Fitting a helical minibinder to a Spirosoma SHOCT domain-containing protein

A surface that mixes aromatic rings, exposed backbone and charges of both signs poses an awkward chemical problem. A binder has to cover the greasy parts while offering partners to the polar groups it takes away from water. Here that surface belongs to a SHOCT domain-containing protein from Spirosoma, and the binder is a helical design of 67 residues. All structures and binding outcomes are computed predictions, not measurements.

The target sequence: MSQTNRVSKEQLSAGYQTAVTGWVVHTDDTLQLGKGSMPDKRFAFIYESLTSFNYANSANSPNAYDRRNYLNSNMSGQRVRVKELLQYGTKRTGYTMIAKVGVGNIVNYWIEIDNAVEAGEILPPERYRTAKKSEAISTSGSVADELKKLKELMDAGVITKEEFEAQKKKLLN

The starting binder: DDDEEDEEEFLEMVFKEALKDFQEYEKAGKPMNPEDALIIFRFIIRLAFEELGPEEFEKFFKRFFLS

In silico complex, binder last:
Amino acid sequence: MSQTNRVSKEQLSAGYQTAVTGWVVHTDDTLQLGKGSMPDKRFAFIYESLTSFNYANSANSPNAYDRRNYLNSNMSGQRVRVKELLQYGTKRTGYTMIAKVGVGNIVNYWIEIDNAVEAGEILPPERYRTAKKSEAISTSGSVADELKKLKELMDAGVITKEEFEAQKKKLLN
Amino acid sequence: DDDEEDEEEFLEMVFKEALKDFQEYEKAGKPMNPEDALIIFRFIIRLAFEELGPEEFEKFFKRFFLS
């Protein structure tokens, strides 16, 4: 969620430094999937490539929370390979760093890297999980960042207002 | 002007990714017919509109097609 500038092709080829300190994601890396964060356990931040034919055909539905083909819960715990890193969005709408991955068929999926990590939908390598745990203890004031992410989900139609309010209450205790 | 360069790079990325996704489809033995091309084109326009907004999309359209 920290992307404020367009990145060059050369910068992408060097990999993407995630929000997890020290973890840089490169093309051809393998990502460990965690659990989906939607109420039905689908992945909220992993969905069919927005430029795929299959998604384009399904995008005729006007229902905001069904606007994306979210990755099914049966992919929990699987490992996927990064085919490409790309940056989606504009200065006006904000930039999101994407890992394009395959899931065992011809349809590619996009992972919103930082959002997926924060939601537990992808897991950093083991060596960074320990560092992240220690860093999380020292950065207990990150609730505002979590609320901002939740609001972006609602605005993008990924979650409903009810889901947003439920998650907001969970973050605020 | 900086906004125009940013918008053009976004649109270029979208077109390139759509072509890559389509090329994988073709390699799987599913050649595109004209109806498939129209669906992809419509969807690219939708993405452009959503990311640029109505005002910037109109400027882009006029610049690209009417200049």

Each step mutates the running best binder, and its mutations carry forward only if the prediction improves.

In the first step, D36L is predicted to leave the binder about as potent as the starting design. Both aspartate and leucine rest against target Phe53, so a greasier side chain here seems to add little. Binder Asp36 stays.

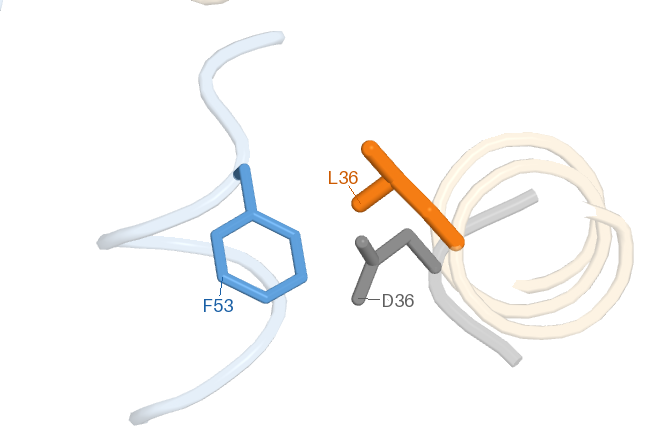
D36L beside target Phe53, with the old side chain in gray, the new one in orange and the target in blue. Dashes in these pictures mark polar contacts in a single prediction; the description keeps to bonds found in a majority of the models.

Relative to the running best, D6V seems to disfavor complex formation in the model. Binder Asp6 forms a salt bridge with target Arg6 and hydrogen bonds to target Tyr95 and the Lys91 backbone. Valine still touches the target's Arg6 and Tyr95 but cannot supply that polar network, which probably explains the loss.

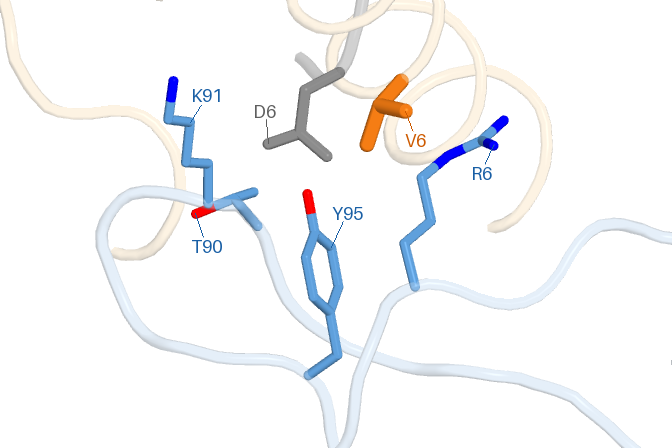
D6V among target Arg6, Thr90, Lys91 and Tyr95.

The computed binding call for E9A with E50N is a gain. Binder Ala9 gives up a salt bridge to target Arg6 while staying against it, and binder Asn50 keeps a backbone hydrogen bond to target Arg92. Binder Ile39 also reaches target Asn57. These contacts do not clearly explain the gain or assign it to either mutation. Both carry forward.

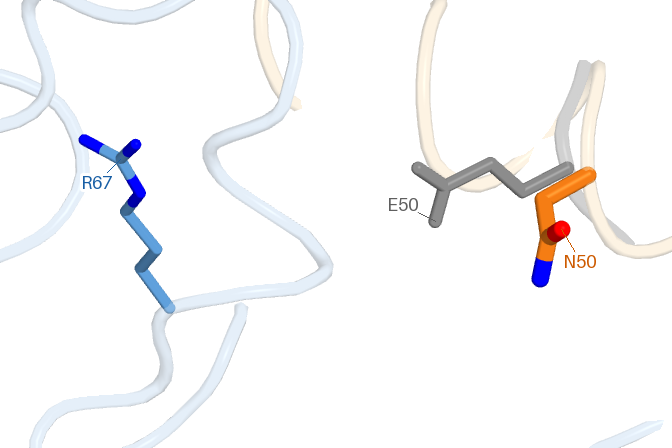
E50N shown with target Arg67.

K16Q with E51Q is expected to lower affinity for the target. The first mutation removes a positive charge near target Lys9, which looks harmless. The second keeps hydrogen bonds to target Arg92 and Thr93 but loses packing against target Tyr88 and Thr93 and a backbone bond to target Thr90. That makes E51Q the likelier cause, though it is not tested alone.

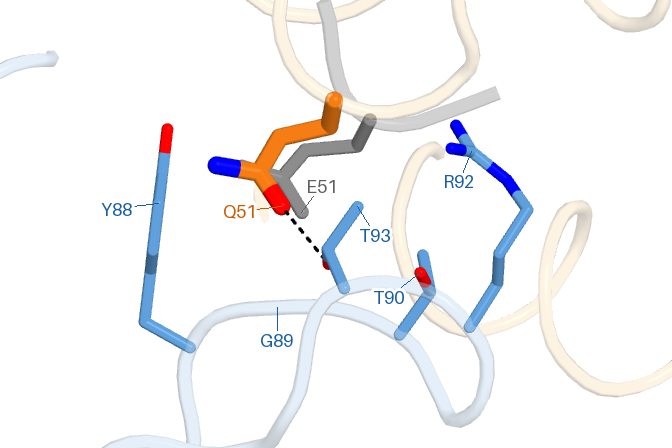
E51Q with target Tyr88, Gly89, Thr90, Arg92 and Thr93.

K20R may leave the binder about as potent as the running best, according to the prediction. Lysine and arginine each form a salt bridge with target Glu84, so the longer side chain appears to do the same job.

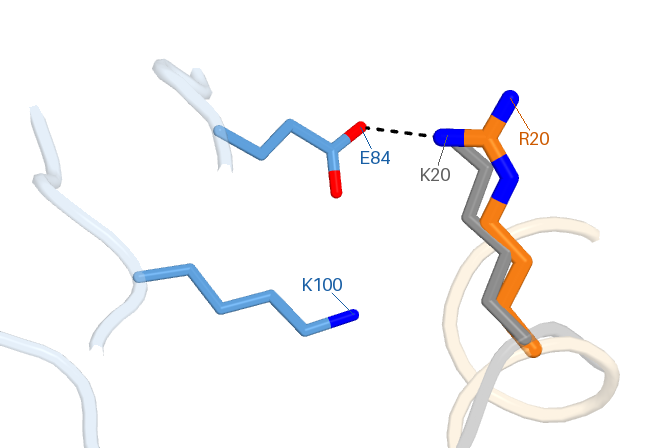
K20R near target Glu84 and Lys100.

F10M seems to make the modeled complex less favorable. Binder Phe10, in the first helix, lies across target Tyr88, Gly89 and Thr90, where a strand runs into a loop. Methionine loses the tyrosine contact, and backbone bonds from binder Asn50 and Glu51 to that loop are lost too. A flexible chain is apparently a poor substitute for the flat ring.

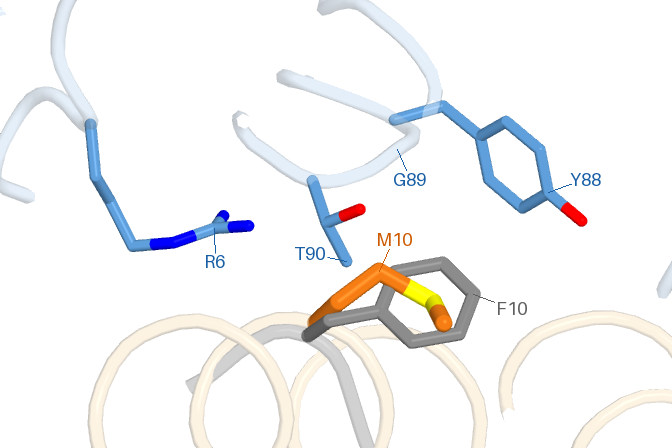
F10M beside target Arg6, Tyr88, Gly89 and Thr90.

For L47N, the predicted binding call is a loss. Binder Leu47, in the second helix, only grazes target Leu50, Thr51 and Tyr88, and asparagine holds no lasting contact at all. Binder Glu51 also slips off target Tyr88. Even a loosely fitted nonpolar side chain may help support this patch.

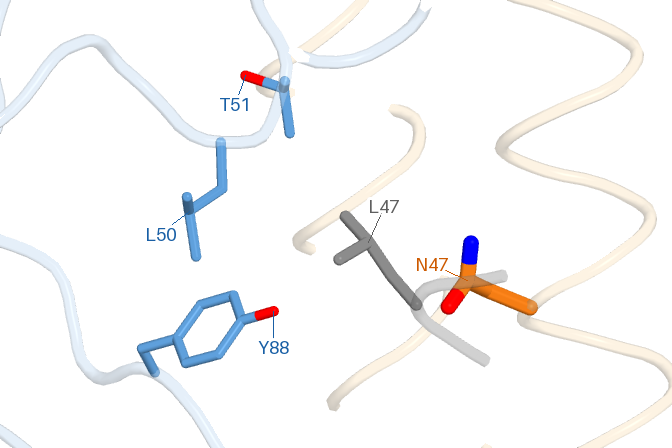
L47N with target Leu50, Thr51 and Tyr88.

Together, F10Y, Y25H and I39L are expected to reduce affinity. Binder Tyr10 keeps the ring's packing and adds a hydrogen bond to target Tyr88. However, binder His25 loses target Phe53 and Asn54, while binder Leu39 loses target Phe53 and Ala56. Thinner coverage of that target helix is a plausible cause, but the three effects cannot be separated.

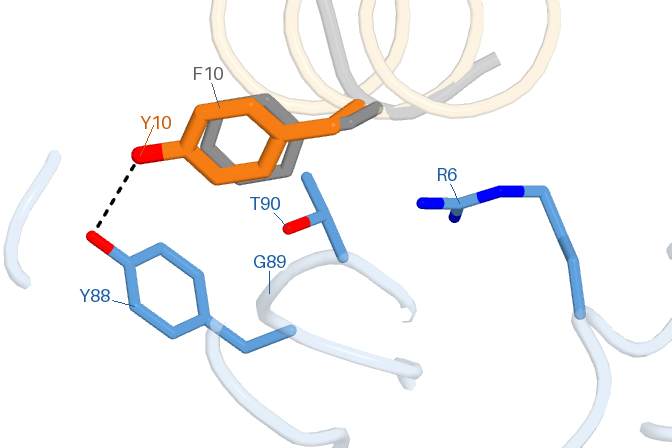
F10Y beside target Arg6, Tyr88, Gly89 and Thr90.

F43H may render the binder more potent than the running best, the model predicts. Binder Phe43 sits against target Tyr55, Ala56 and Ala59. Histidine keeps the first two contacts and adds a hydrogen bond to the backbone of target Leu50. A ring that can both pack and satisfy a backbone polar group seems to suit this spot, and F43H carries forward.

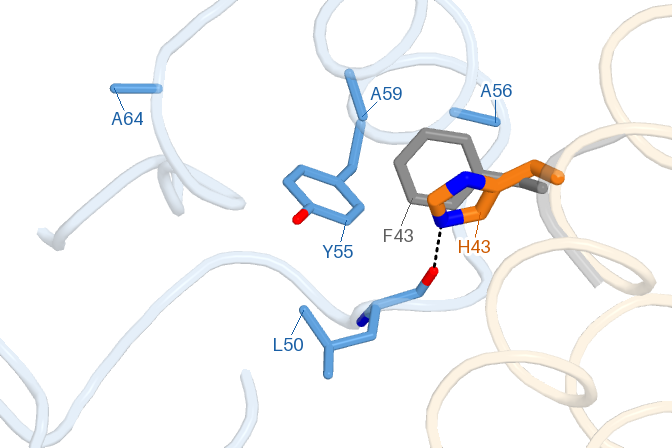
F43H among target Leu50, Tyr55, Ala56, Ala59 and Ala64.

Relative to the running best, L47F with E51A seems to strongly disfavor the modeled complex. Neither new side chain stays in touch with the target. Binder position 47 lets go of target Leu50, and position 51 loses its whole network with target Tyr88, Thr90, Arg92 and Thr93. That network is the obvious suspect, although the bulky phenylalanine may contribute.

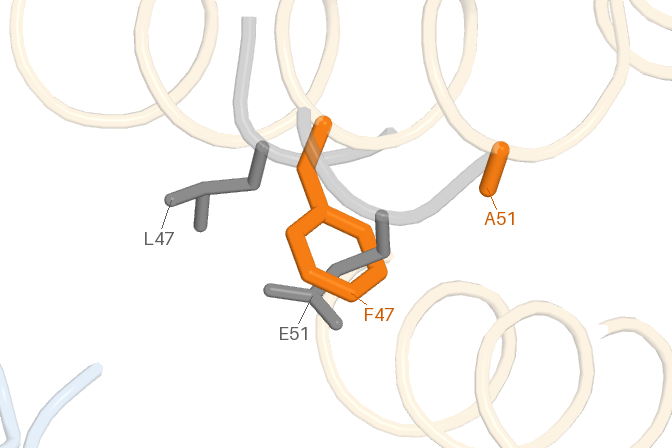
E51A and L47F, with the old binder laid onto the new pose.

The computed call for A18K, A28N and I40G together is a loss. Binder Lys18 adds hydrogen bonds to the backbone of target Thr51 and Ser52, and binder Asn28 still touches target Ile106. But binder Gly40 has no side chain to lay against target Phe53, and neighboring Ile39 leaves that ring too. Lost packing, perhaps with a helix loosened by glycine, may outweigh the new bonds.

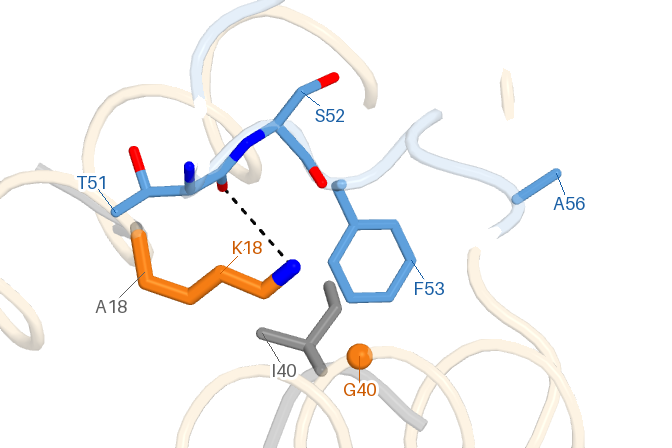
A18K and I40G with target Thr51, Ser52, Phe53 and Ala56.

K20L is expected to leave affinity essentially intact. The salt bridge from binder Lys20 to target Glu84 disappears, and leucine merely brushes target Glu84 and Lys100. This suggests the bridge is worth little, as is common for ion pairs that compete with water. The lysine stays in the running best.

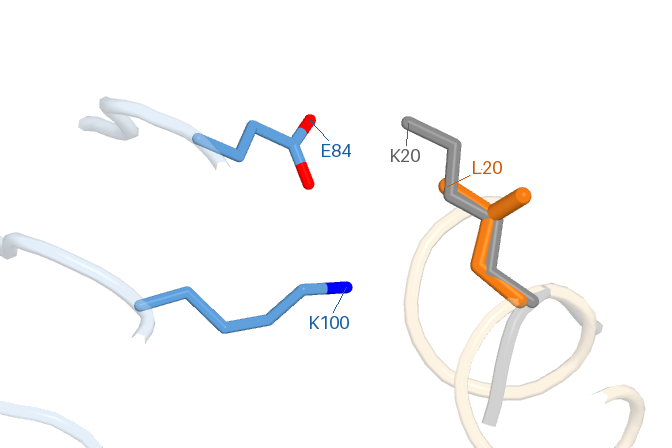
K20L near target Glu84 and Lys100.

L52P is predicted to render the binder less potent. Binder Leu52 makes only glancing contact with target Thr90 and Arg92, and proline loses even that. Farther away, binder Ile39 comes off target Phe53, Ala56 and Asn57. Proline constrains the backbone and lacks an amide hydrogen, so it may disturb how the second helix sits.

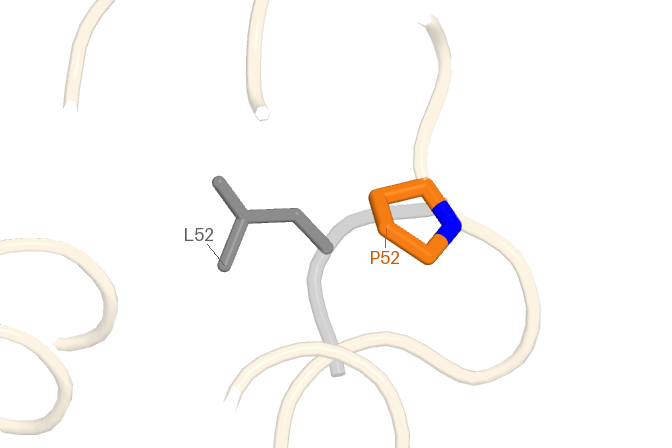
L52P, with the old binder superimposed on the new pose.

A9V with A18R seems to work against complex formation in the model. Binder Val9 touches target Arg6 as alanine does. Binder Arg18 gains bonds to the backbone of target Thr51 and Ser52, but binder Asp21 trades its hydrogen bonds to target Ser49 and Thr51 for one to the Phe53 backbone. The long arginine may be displacing a well-placed neighbor, though valine could share the blame.

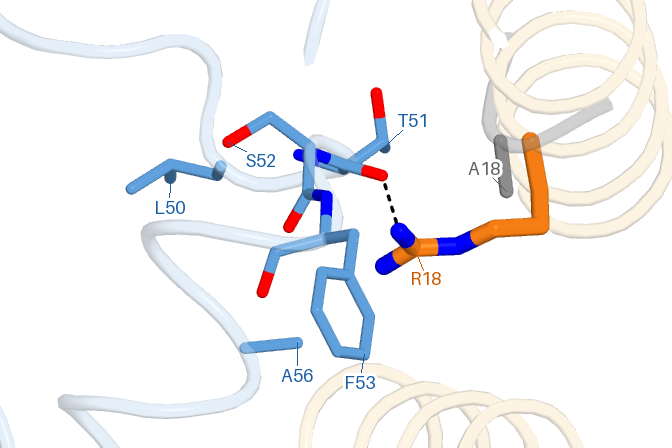
A18R with target Leu50, Thr51, Ser52, Phe53 and Ala56.

The predicted binding call for F10S is a large loss. Serine hydrogen bonds to the backbone of target Gly89 but gives up all the ring's packing on target Tyr88, Gly89 and Thr90. Alongside the milder loss with methionine, this suggests that broad nonpolar coverage is what counts here.

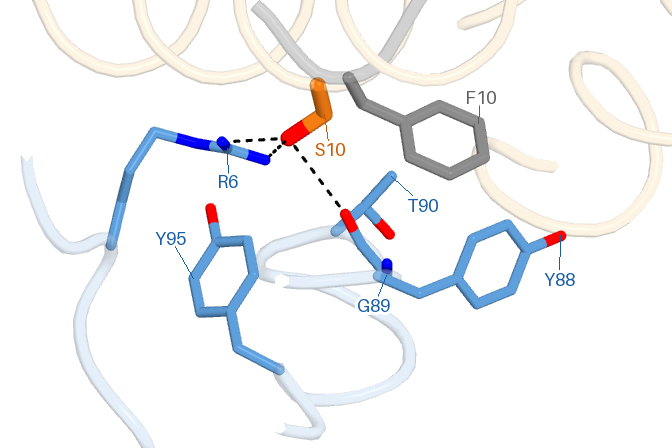
F10S among target Arg6, Tyr88, Gly89, Thr90 and Tyr95.

L52R is expected to lower affinity. Where leucine skims target Thr90 and Arg92, arginine skims only the latter, bringing like charges together. Binder Asn50 loses its backbone bond to target Arg92, and binder Glu51 leaves target Tyr88. Repulsion may be unsettling this end of the interface.

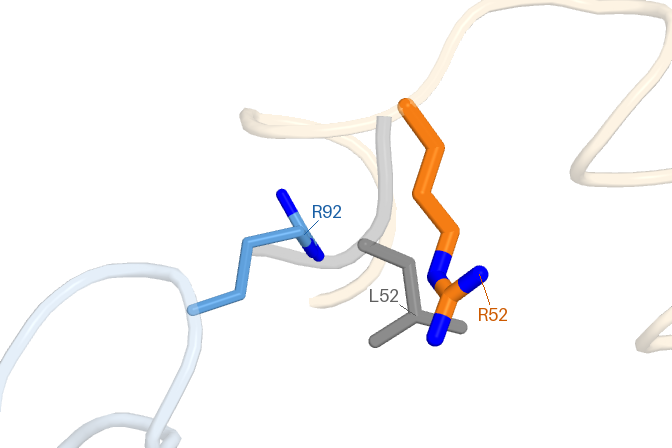
L52R near target Arg92, with the old binder laid onto the new pose.

K20E may make the binder more potent than the running best, by the model's estimate. Binder Glu20 sits near the like charge of target Glu84 but forms a salt bridge with target Lys100, while binder Lys16 takes over the pairing with Glu84. Since arginine and leucine make little difference here, the gain plausibly comes from engaging both target charges. K20E carries forward.

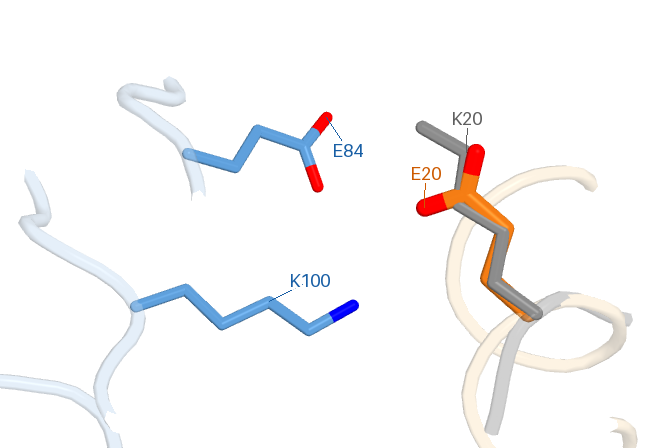
K20E near target Glu84 and Lys100.

Relative to the running best, L47M seems to leave predicted complex formation unaffected. Methionine settles against target Leu50, Thr51 and Tyr88, which leucine only just reaches. The fuller contact brings no clear benefit by itself, and the running best is unchanged.

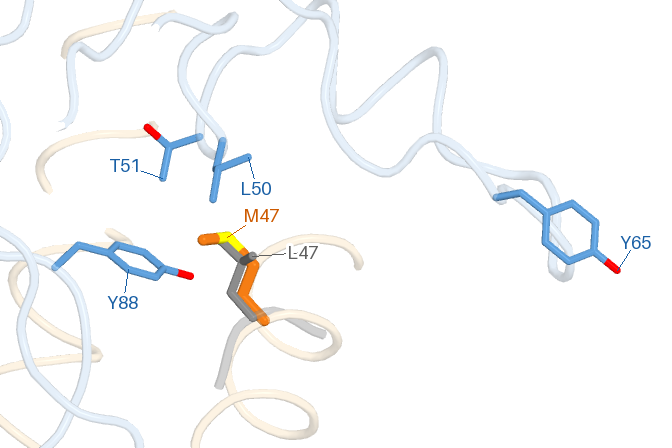
L47M with target Leu50, Thr51, Tyr65 and Tyr88.

The computed binding call for E17L, L47M and L52F together is a gain. Binder Leu17 keeps the packing on target Thr51 and Leu86, shedding both a salt bridge to target Lys100 and a repulsion with target Glu84. Binder Met47 packs as in the previous step, and binder Phe52 lies against target Thr90 with a backbone bond to target Arg92. L47M alone is neutral, so the gain probably needs at least one of the other two. All three are kept.

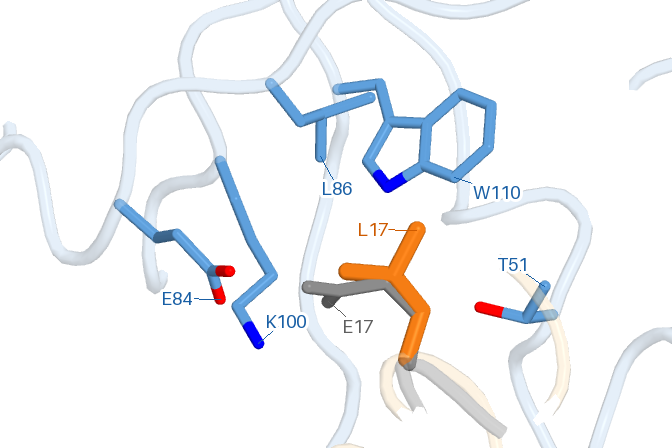
E17L among target Thr51, Glu84, Leu86, Lys100 and Trp110.

The overall best design carries E9A, E17L, K20E, F43H, L47M, E50N and L52F. It is predicted to bind far better than the start, and its interface is modeled with confidence.

The final binder: DDDEEDEEAFLEMVFKLALEDFQEYEKAGKPMNPEDALIIFRHIIRMAFNEFGPEEFEKFFKRFFLS

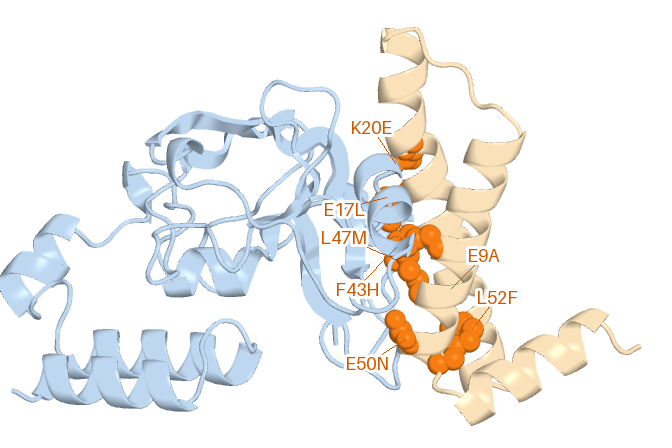
The final complex, with the target in pale blue, the binder in pale orange and side chains that differ from the start as orange spheres.

Around the target's stretch from Tyr88 to Tyr95, the predictions favor an aromatic ring at binder position 10, flanked by the polar networks of binder Asp6 and, on the evidence of paired mutations, Glu51. Binder positions 47 and 52 do best with nonpolar side chains: leucine or methionine at the first, leucine or phenylalanine at the second. Along the target helix, the predictions favor histidine at binder position 43, where it can bond to the backbone. Combined mutations also suggest keeping binder Tyr25, Ile39 and Ile40 against target Phe53. Opposite target Glu84 and Lys100, the favored arrangement is binder Lys16 and Glu20, with leucine accommodated at position 17.

The predictions argue against valine at binder position 6, a small or flexible side chain at 10, asparagine at 47, and proline or arginine at 52. With less certainty, they also discourage long positive side chains at 18, glycine at 40 and alanine at 51. Across this site, a new hydrogen bond looks most useful when the packing around it survives.